# Side-chain swaps in a minibinder against an Amycolatopsis DUF3558 protein

Target, a DUF3558 domain-containing protein from Amycolatopsis (possibly one domain of it): MAGGLGVLAGCGTSPPPPPPEPSVSVPPIPAQLNGNKFIADPCSAITVEQLRSIGIGDGRHEQTRQGQCLIVLGRSVDVTTSWFPPLRESISTLYSGRALGRDVGNHWEELTINGYPAVIVDVEENIPSRRDEGPLACRLVLGVDDNTLVHIKTNTRGKPEAGPWQNDPCGAVKKIAEFVIDNLRS

Starting binder, 69 residues: MVKIKADSFQDMDVEINEDGLYVFTFEFDKPVTKEEFKEFAEKYFDLDVDEAEGLIIDGDKVKVVMERE

A model of the two together, with the target as the first chain:
Amino acid sequence: MAGGLGVLAGCGTSPPPPPPEPSVSVPPIPAQLNGNKFIADPCSAITVEQLRSIGIGDGRHEQTRQGQCLIVLGRSVDVTTSWFPPLRESISTLYSGRALGRDVGNHWEELTINGYPAVIVDVEENIPSRRDEGPLACRLVLGVDDNTLVHIKTNTRGKPEAGPWQNDPCGAVKKIAEFVIDNLRS
Amino acid sequence: MVKIKADSFQDMDVEINEDGLYVFTFEFDKPVTKEEFKEFAEKYFDLDVDEAEGLIIDGDKVKVVMERE
């Protein structure tokens, strides 16, 4: 043991364990939704009337050529549904990609919405002085069929136009995901 | 020759800024040039960088500001 200086350097420090491996046990999709309807018309995923029913005020659909639908409320609040044209993928592929180092958002919170697998992937925190007021935006990824993800974002910016969700964009995005499931079922 | 492929794409987000413009934020797994991003954005997102109101490339992150409609 007297001559073990170089050997002990390797034995003295174990690298920290890697981040948790992605779960390959993603909850199954209980019934395939119509992902192709969403891809063909991203604004078909949520209606202004559904947003109004949960207290989010008047808005209108705006569709981009880049595969997004935005519902704009006043000057400051938007709800989006989108997909990524380069990546037709399943929720399982999202899990595997994250394990291999794909950087989607700043958060990873696994959940189910009416039995459908989902992940909150991004939460925009408030500025430090107002952090107690809650986050400004929340993005949830919903697995709707074997090769379609719906990215749902509620960007409230802490503004009253978001109604009861002003300081709870993650609560809003979960309710909106329920509507998306209903709209893509039929 | 475009070197950016779909597999270097990590994420995209869109929002409307205080001036009422679309802001697209792209992330890649490596730094990108303007020429690389322009071709990627046209091919995969049907987004014409030459029509942008603003373009900021900061290593592996790109912010593109576009008129609404």
């Amino acid at each position: 043991m007297a001559g073990g200086l170089g050997v002990l350097a390797g034995c003295g420090t174990s690298p920290p364990p890697p981040p948790p491996e992605p779960s390959v046990s993603v909850p199954p999709i209980p019934a395939q939704l119509n992902g192709n309807k969403f891809i063909a018309d991203p604004c078909s995923a949520i209606t202004v009337e559904q947003l109004r029913s949960i207290g989010i005020g008047d808005g209108r659909h705006e569709q981009t050529r880049q595969g997004q639908c935005l519902i704009v409320l006043g000057r400051s609040v938007d709800v989006t549904t989108s997909w990524f044209p380069p990546l037709r993928e399943s929720i399982s592929t999202l899990y595997s990609g994250r394990a291999l180092g794909r950087d989607v958002g700043n958060h990873w919170e696994e959940l189910t919405i009416n039995g459908y697998p989902a992940v909150i992937v991004d939460v925009e925190e408030n500025i430090p002085s107002r952090r107690d007021e809650g986050p400004l935006a929340c993005r949830l990824v919903l697995g709707v069929d074997d090769n379609t993800l719906v990215h749902i974002k509620t960007n409230t910016r802490g503004k009253p136009e978001a109604g009861p969700w002003q300081n709870d964009p993650c609560g809003a995005v979960k309710k909106i995901a329920e509507f998306v499931i209903d709209n893509l079922r039929s | 020759m475009v070197k950016i492929k779909a597999d270097s794409f990590q994420d995209m987000d869109v929002e409307i800024n205080e001036d009422g413009l679309y802001v697209f934020t792209f992330e890649f797994d490596k730094p990108v040039t303007k020429e690389e991003f322009k071709e990627f954005a046209e091919k995969y997102f049907d987004l014409d960088v030459d029509e942008a109101e603003g373009l900021i490339i900061d290593g592996d992150k790109v912010k593109v500001v576009m008129e609404r409609e």

The site spans several target strands and their neighboring loops. It mixes nonpolar residues (Leu70, Val72, Phe84, Pro86) with polar and charged ones (Glu62, Arg65, Gln66, Gln68, Arg139, Lys153). The binder meets it with two strands, a helix and adjoining loops.

All structures here are predicted, and every change in binding is a computer model's estimate rather than a measurement. Each step makes one swap in the parent sequence, meaning the best design so far.

## Step 1: D13N

In the D13N variant, predicted recognition of the target is poorer. Asp13, on the binder's first strand, forms a salt bridge with target Lys153. Asparagine is similar in size and still touches the lysine, but has no charge to pair with it, which probably explains the decline. Binder Asp11 also loses its hydrogen bond to the backbone of target Gly105. Asp13 stays.

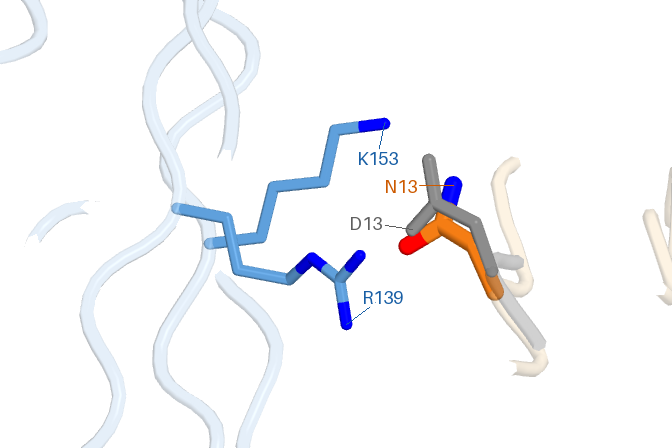
D13N beside target Arg139 and Lys153, with the old side chain in gray, the new one in orange and target residues in blue. Only one of the repeated predictions is pictured each time, with dashes for its possible hydrogen bonds; the text goes by what most predictions agree on, which may be fewer bonds.

## Step 2: V14Y

With V14Y in place, the target is predicted to be engaged far worse than by the parent sequence. Val14, also on the first strand, rests against target Gln68. The tyrosine variant cannot be placed on the target reliably, so its contacts are unknown. A plausible reading is that the ring needs more room than this position offers. The swap is dropped.

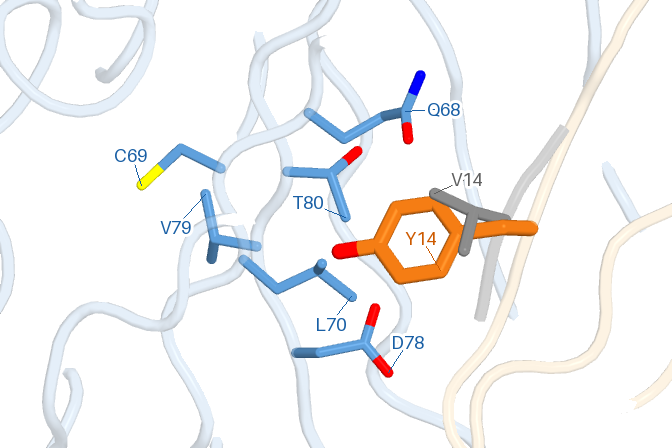
V14Y laid onto the parent's pose, near target Gln68, Leu70 and Thr80.

## Step 3: R68Y

If R68Y is introduced, binding is expected to weaken sharply. Arg68, in the binder's terminal loop, pairs with target Glu62 while lying near the like charge of target Arg60. Again the variant has no dependable pose. A rigid aromatic ring may fit poorly where a flexible polar chain reaches the glutamate. Arg68 is retained.

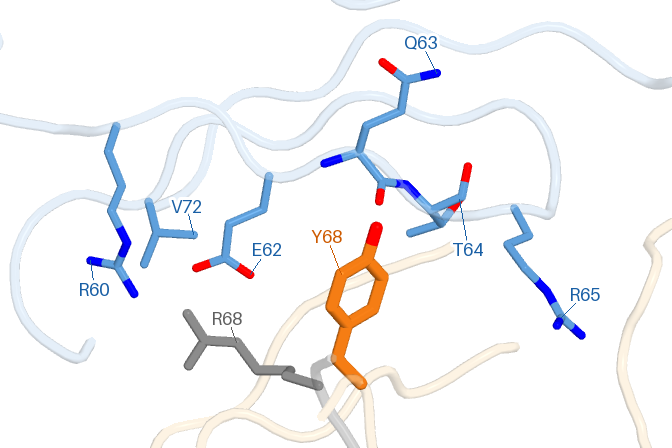
R68Y laid onto the parent's pose, near target Arg60, Glu62 and Thr64.

## Step 4: Y44D

The Y44D variant's modelled recognition of the target is intact. Tyr44, on the binder's helix, leans on target Pro86, and the much smaller aspartate still reaches it. Aromatic rings often stack well against proline, but this one appears dispensable. With no gain, the parent sequence stands.

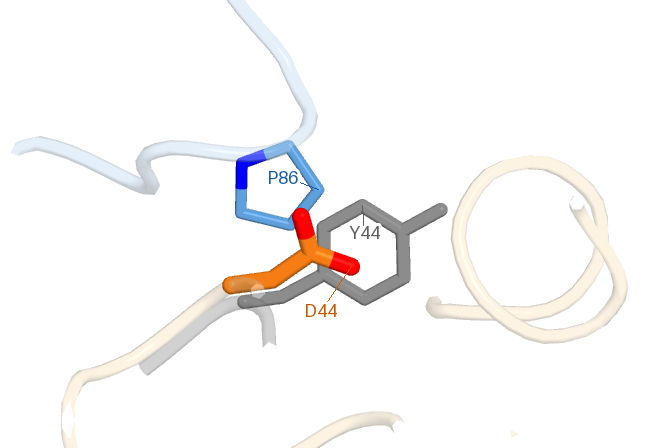
Y44D beside target Pro86.

## Step 5: F24Y

With F24Y, the binder is computed to engage the target worse than its parent does. Phe24, on the second strand, lies against target Gln66. Tyrosine keeps that contact and adds a hydrogen bond, while elsewhere some contacts form and binder Asp11 loses its hold on target Val104 and Gly105. The contacts give no clear cause, but show that an added hydrogen bond need not help. Phe24 stays.

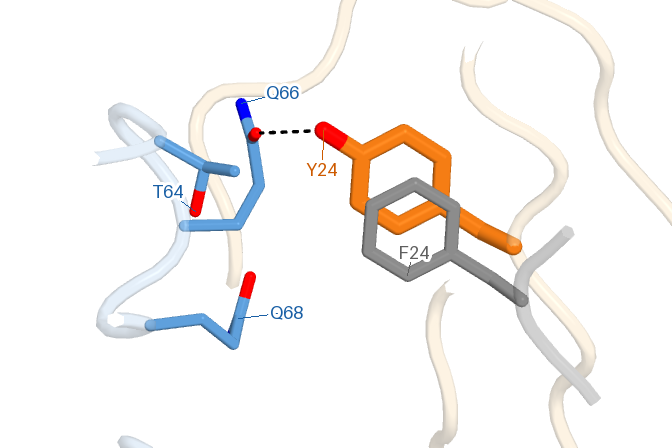
F24Y among target Thr64, Gln66 and Gln68.

## Step 6: D13E

Introducing D13E should leave binding about the same, according to the model. Glutamate is one carbon longer than the binder's Asp13 and preserves the salt bridge to target Lys153. Together with D13N, this suggests that charge matters more here than exact length. The swap is not carried forward.

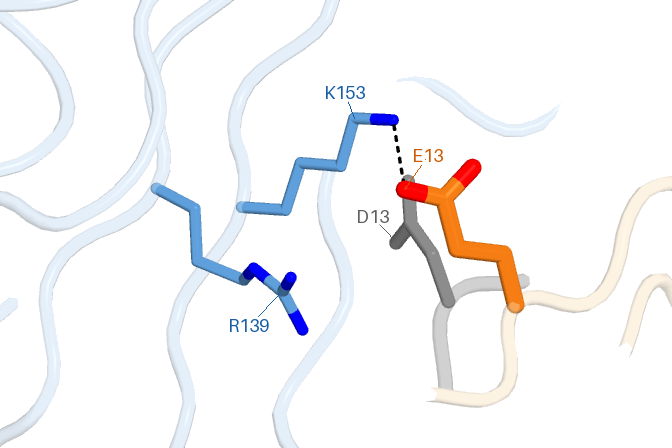
D13E beside target Arg139 and Lys153.

## Step 7: L47S

In the L47S variant, predicted recognition is poorer. Leu47, in the loop after the binder's helix, nestles against target Gln66. Serine trades that packing for a hydrogen bond to the same residue, and binder Asp11 again loses contacts. A small hydroxyl seems a poor substitute for leucine's nonpolar surface, even beside a polar partner. Leu47 is kept.

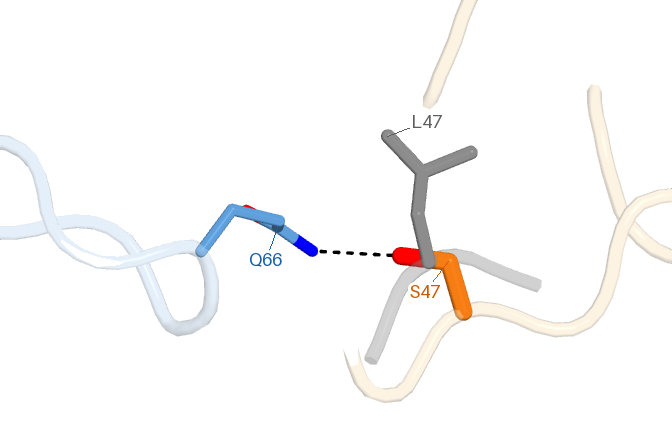
L47S next to target Gln66.

## Step 8: E15Q

With E15Q in place, the target is predicted to be engaged as well as by the parent sequence. Glu15, on the binder's first strand, pairs with target Lys153 and hydrogen-bonds to Asn155, but also sits near the target's negative Glu124. Glutamine only grazes target Val77 and Asn155. Losing attraction and repulsion together may roughly cancel. The parent is unchanged.

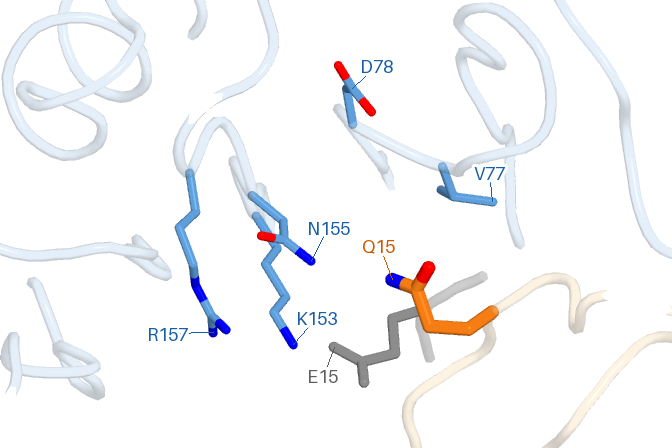
E15Q near target Val77, Lys153 and Asn155.

## Step 9: I16E

If I16E is introduced, predicted binding falls steeply. Ile16, on the binder's first strand, covers target Leu70 and Val72, and its backbone hydrogen-bonds to target Arg157. The glutamate variant yields no trustworthy pose. The likely difficulty is that a carboxylate, which is costly to remove from water, replaces a hydrocarbon against a nonpolar patch. Ile16 stays.

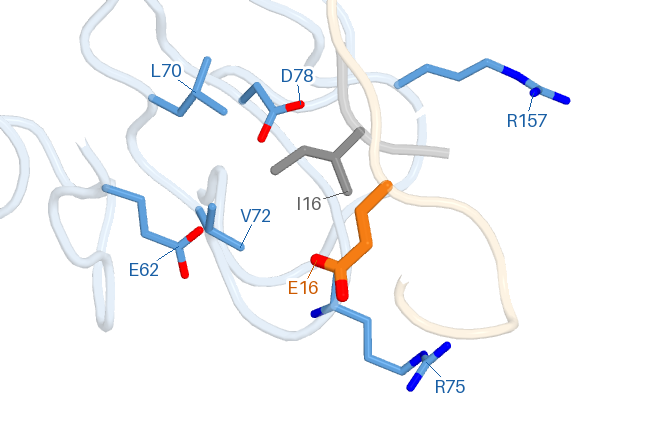
I16E near target Leu70, Val72 and Arg157.

## Step 10: R68Q

In the R68Q variant, computed recognition is preserved. The binder's salt bridge to target Glu62 becomes a hydrogen bond, and the repulsion from target Arg60 disappears. Since glutamine is tolerated and tyrosine is not, this position seems to need a flexible polar chain more than a positive charge. The swap is not adopted.

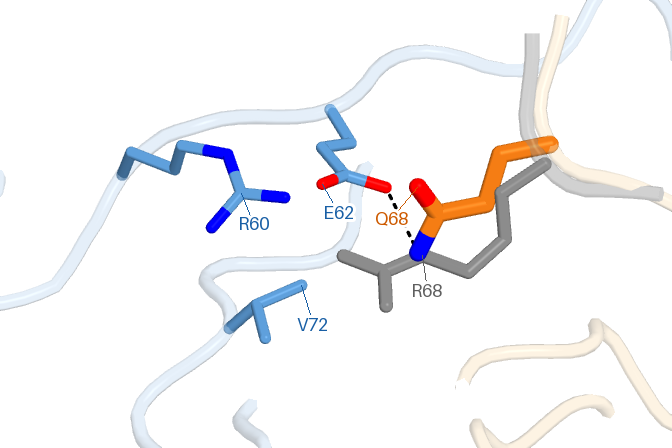
R68Q near target Arg60, Glu62 and Val72.

## Step 11: L47R

With L47R, modelled engagement of the target is far worse than the parent's. The binder's Leu47 contact with target Gln66 gives way to a positive charge close to target Arg65. The whole pose shifts, and binder Phe9 and Gln10 lose contacts with the target's loops. Repulsion plausibly compounds the loss of leucine's fit. The swap is discarded.

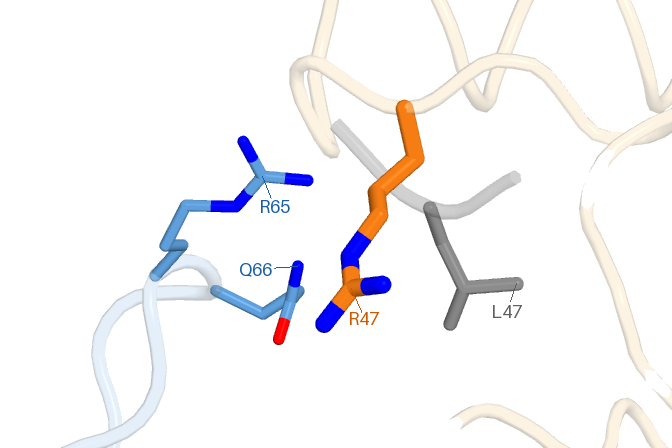
L47R beside target Arg65 and Gln66.

## Step 12: V14T

If V14T is introduced, binding is predicted to improve. Threonine has nearly the shape of the binder's Val14, with a hydroxyl in place of one methyl group. It hydrogen-bonds to target Gln68, which valine only touches, and also rests on target Leu70. Unlike tyrosine, it appears to suit this partly polar, partly greasy spot without adding bulk. The V14T design becomes the parent sequence.

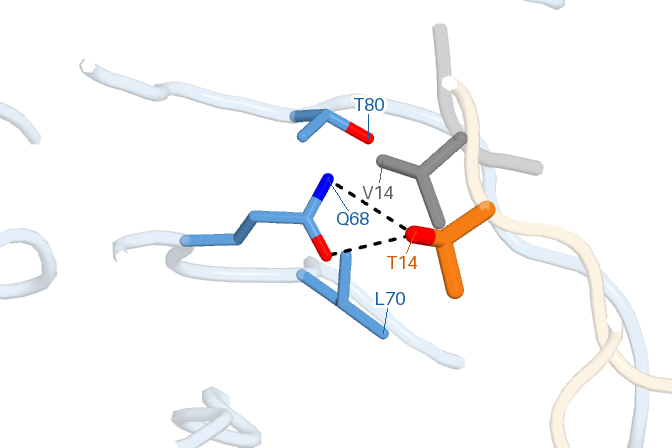
V14T among target Gln68, Leu70 and Thr80.

## Step 13: E69D

In the E69D variant, predicted recognition is much like the new parent's. Glu69, the binder's last residue, forms a salt bridge with target Arg65. Aspartate keeps it and adds packing and a hydrogen bond to that arginine's backbone, while binder Asp46 loses a backbone hydrogen bond to target Gln66. The exchange brings no net benefit, so Glu69 remains.

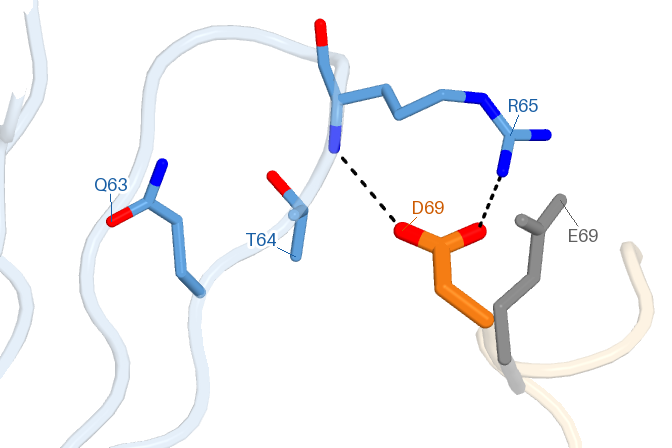
E69D near target Gln63, Thr64 and Arg65.

## Step 14: D46M

With D46M in place, the target is expected to be engaged worse than by the parent sequence. Asp46, in the loop after the binder's helix, pairs with target Arg65 and makes backbone hydrogen bonds to Arg65 and Gln66. Methionine merely brushes both. The acid probably helps seat this loop as well as supplying charge. Asp46 stays.

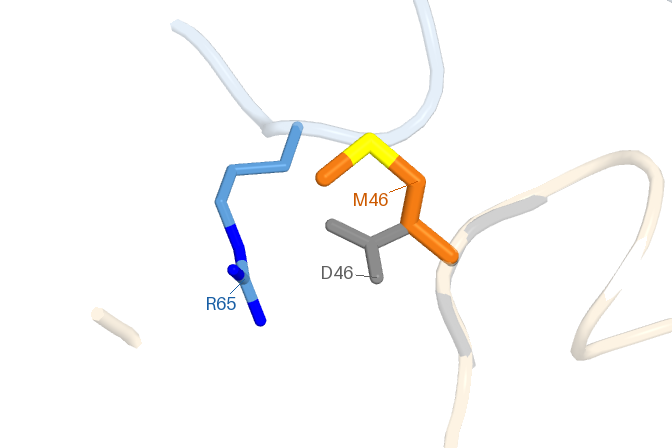
D46M beside target Arg65.

## Step 15: I16G

Introducing I16G is predicted to weaken binding greatly. In the current parent, binder Ile16 lies against target Val72, Arg75 and Val77. Glycine makes no lasting contact, and binder Thr14 loses touch with target Leu70. Glycine may also loosen the strand, but with I16E the common lesson appears to be a need for nonpolar bulk. The swap is dropped.

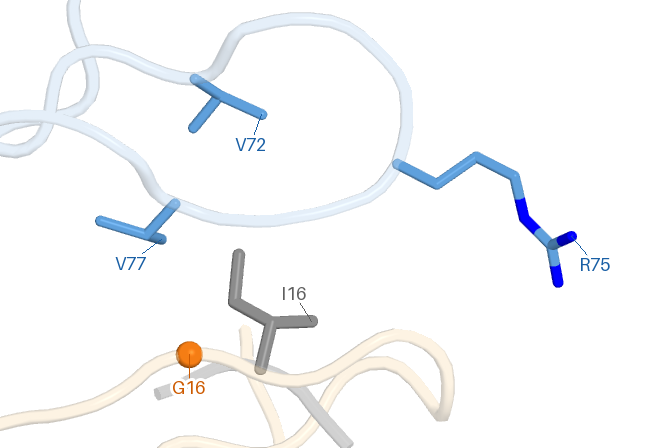
I16G near target Val72, Arg75 and Val77.

## Step 16: L47W

In the L47W variant, modelled recognition is much poorer. Like leucine, tryptophan contacts target Gln66, but nearby binder Phe45 loses its backbone hydrogen bond to that residue and its contact with target Pro86. The large ring may push its neighbors out of place. Given the serine and arginine results, both size and nonpolar character seem to matter. Leu47 stays.

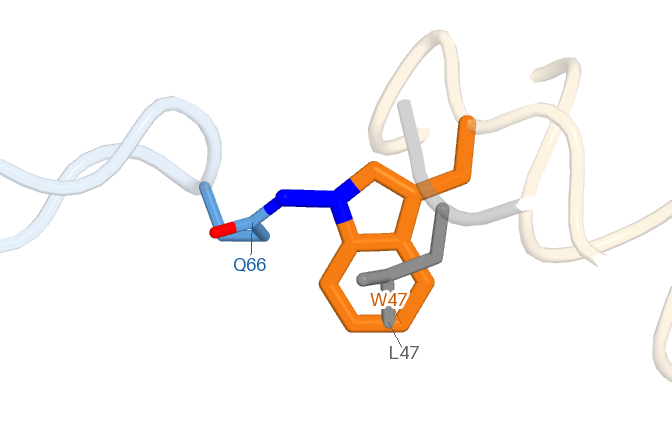
L47W next to target Gln66.

## Step 17: D11W

With D11W in place, the target is predicted to be engaged better than by the parent sequence. Asp11, on the binder's first strand, touches target Arg139 and forms a salt bridge with it. Tryptophan instead spreads across target Phe84, Gly105, Val121, Asp122, Arg139 and His151, apparently filling a hollow that aspartate leaves open.

Target Arg139 gains a new partner in binder Asp13, which may offset the lost charge pair. Backbone hydrogen bonds also form from binder Asp7 to target Arg102 and from binder Met12 to target Gln68. D11W joins V14T in the parent sequence.

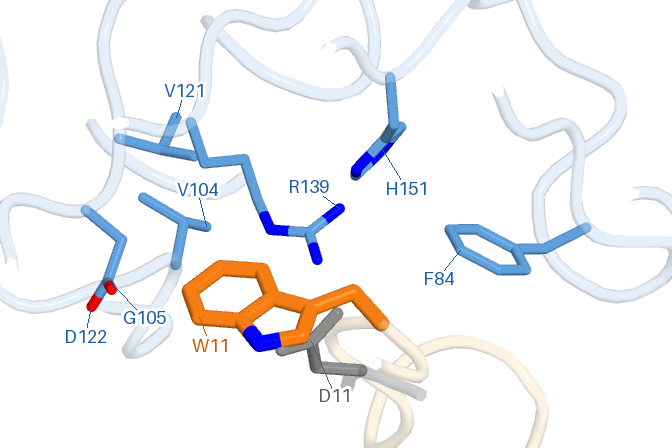
D11W among target Phe84, Gly105, Val121, Asp122, Arg139 and His151.

## Step 18: E69N

If E69N is introduced, binding is expected to stay about the same. The binder's terminal salt bridge to target Arg65 vanishes, and asparagine makes only slight contact. Binder Arg68 also no longer lies close to target Arg60, which may compensate. As with E69D, this exposed end seems tolerant. Glu69 is retained.

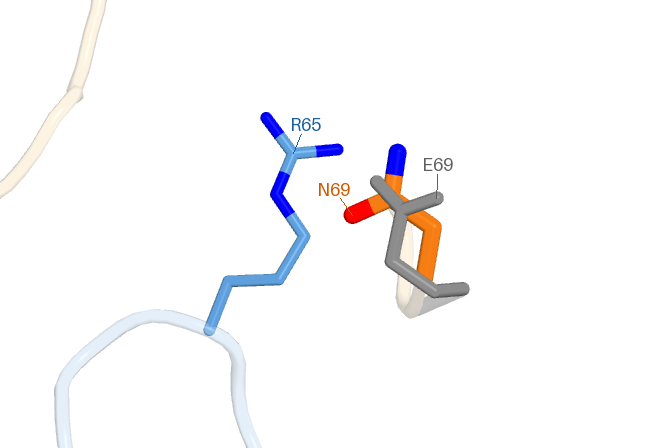
E69N beside target Arg65.

## The resulting design

The best design carries V14T and D11W. It is predicted to bind far better than the starting binder, and its interface is modelled with confidence.

Final sequence: MVKIKADSFQWMDTEINEDGLYVFTFEFDKPVTKEEFKEFAEKYFDLDVDEAEGLIIDGDKVKVVMERE

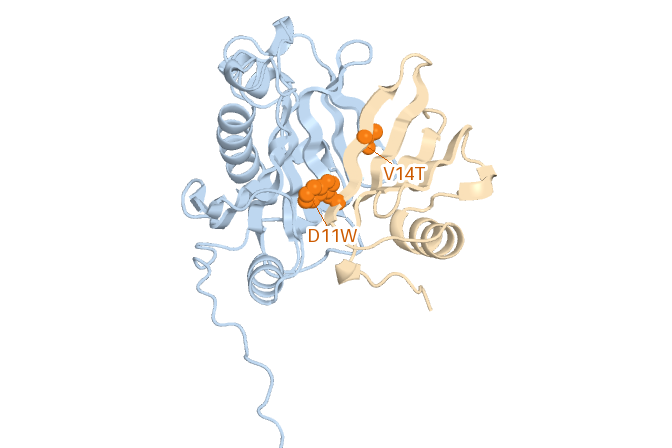
The final complex, with the target in pale blue, the binder in pale orange and the side chains that differ from the start as orange spheres.

## What this target wants from a binder

The predictions favor a first strand matched closely to the surface it crosses. Binder position 11 benefits from a large aromatic side chain between target Phe84, Arg139 and His151. Position 13 prefers an acid of either length facing target Lys153. Position 14 suits small, branched threonine beside target Gln68 and Leu70, and position 16 calls for nonpolar bulk near target Val72.

Around target Arg65 and Gln66, the predictions favor aspartate at binder position 46, leucine at 47 and phenylalanine at 24. Binder Phe9 and Phe45 cover target Phe84 and Pro86 in the model, though neither is tested by a swap. Positions 15, 44 and 69 tolerate the swaps tried, and 68 accepts either arginine or glutamine.

The changes to avoid, on these predictions, are tyrosine at 14, 24 or 68, loss of the acid at 13 or 46, glutamate or glycine at 16, and a small polar, positive or oversized residue at 47.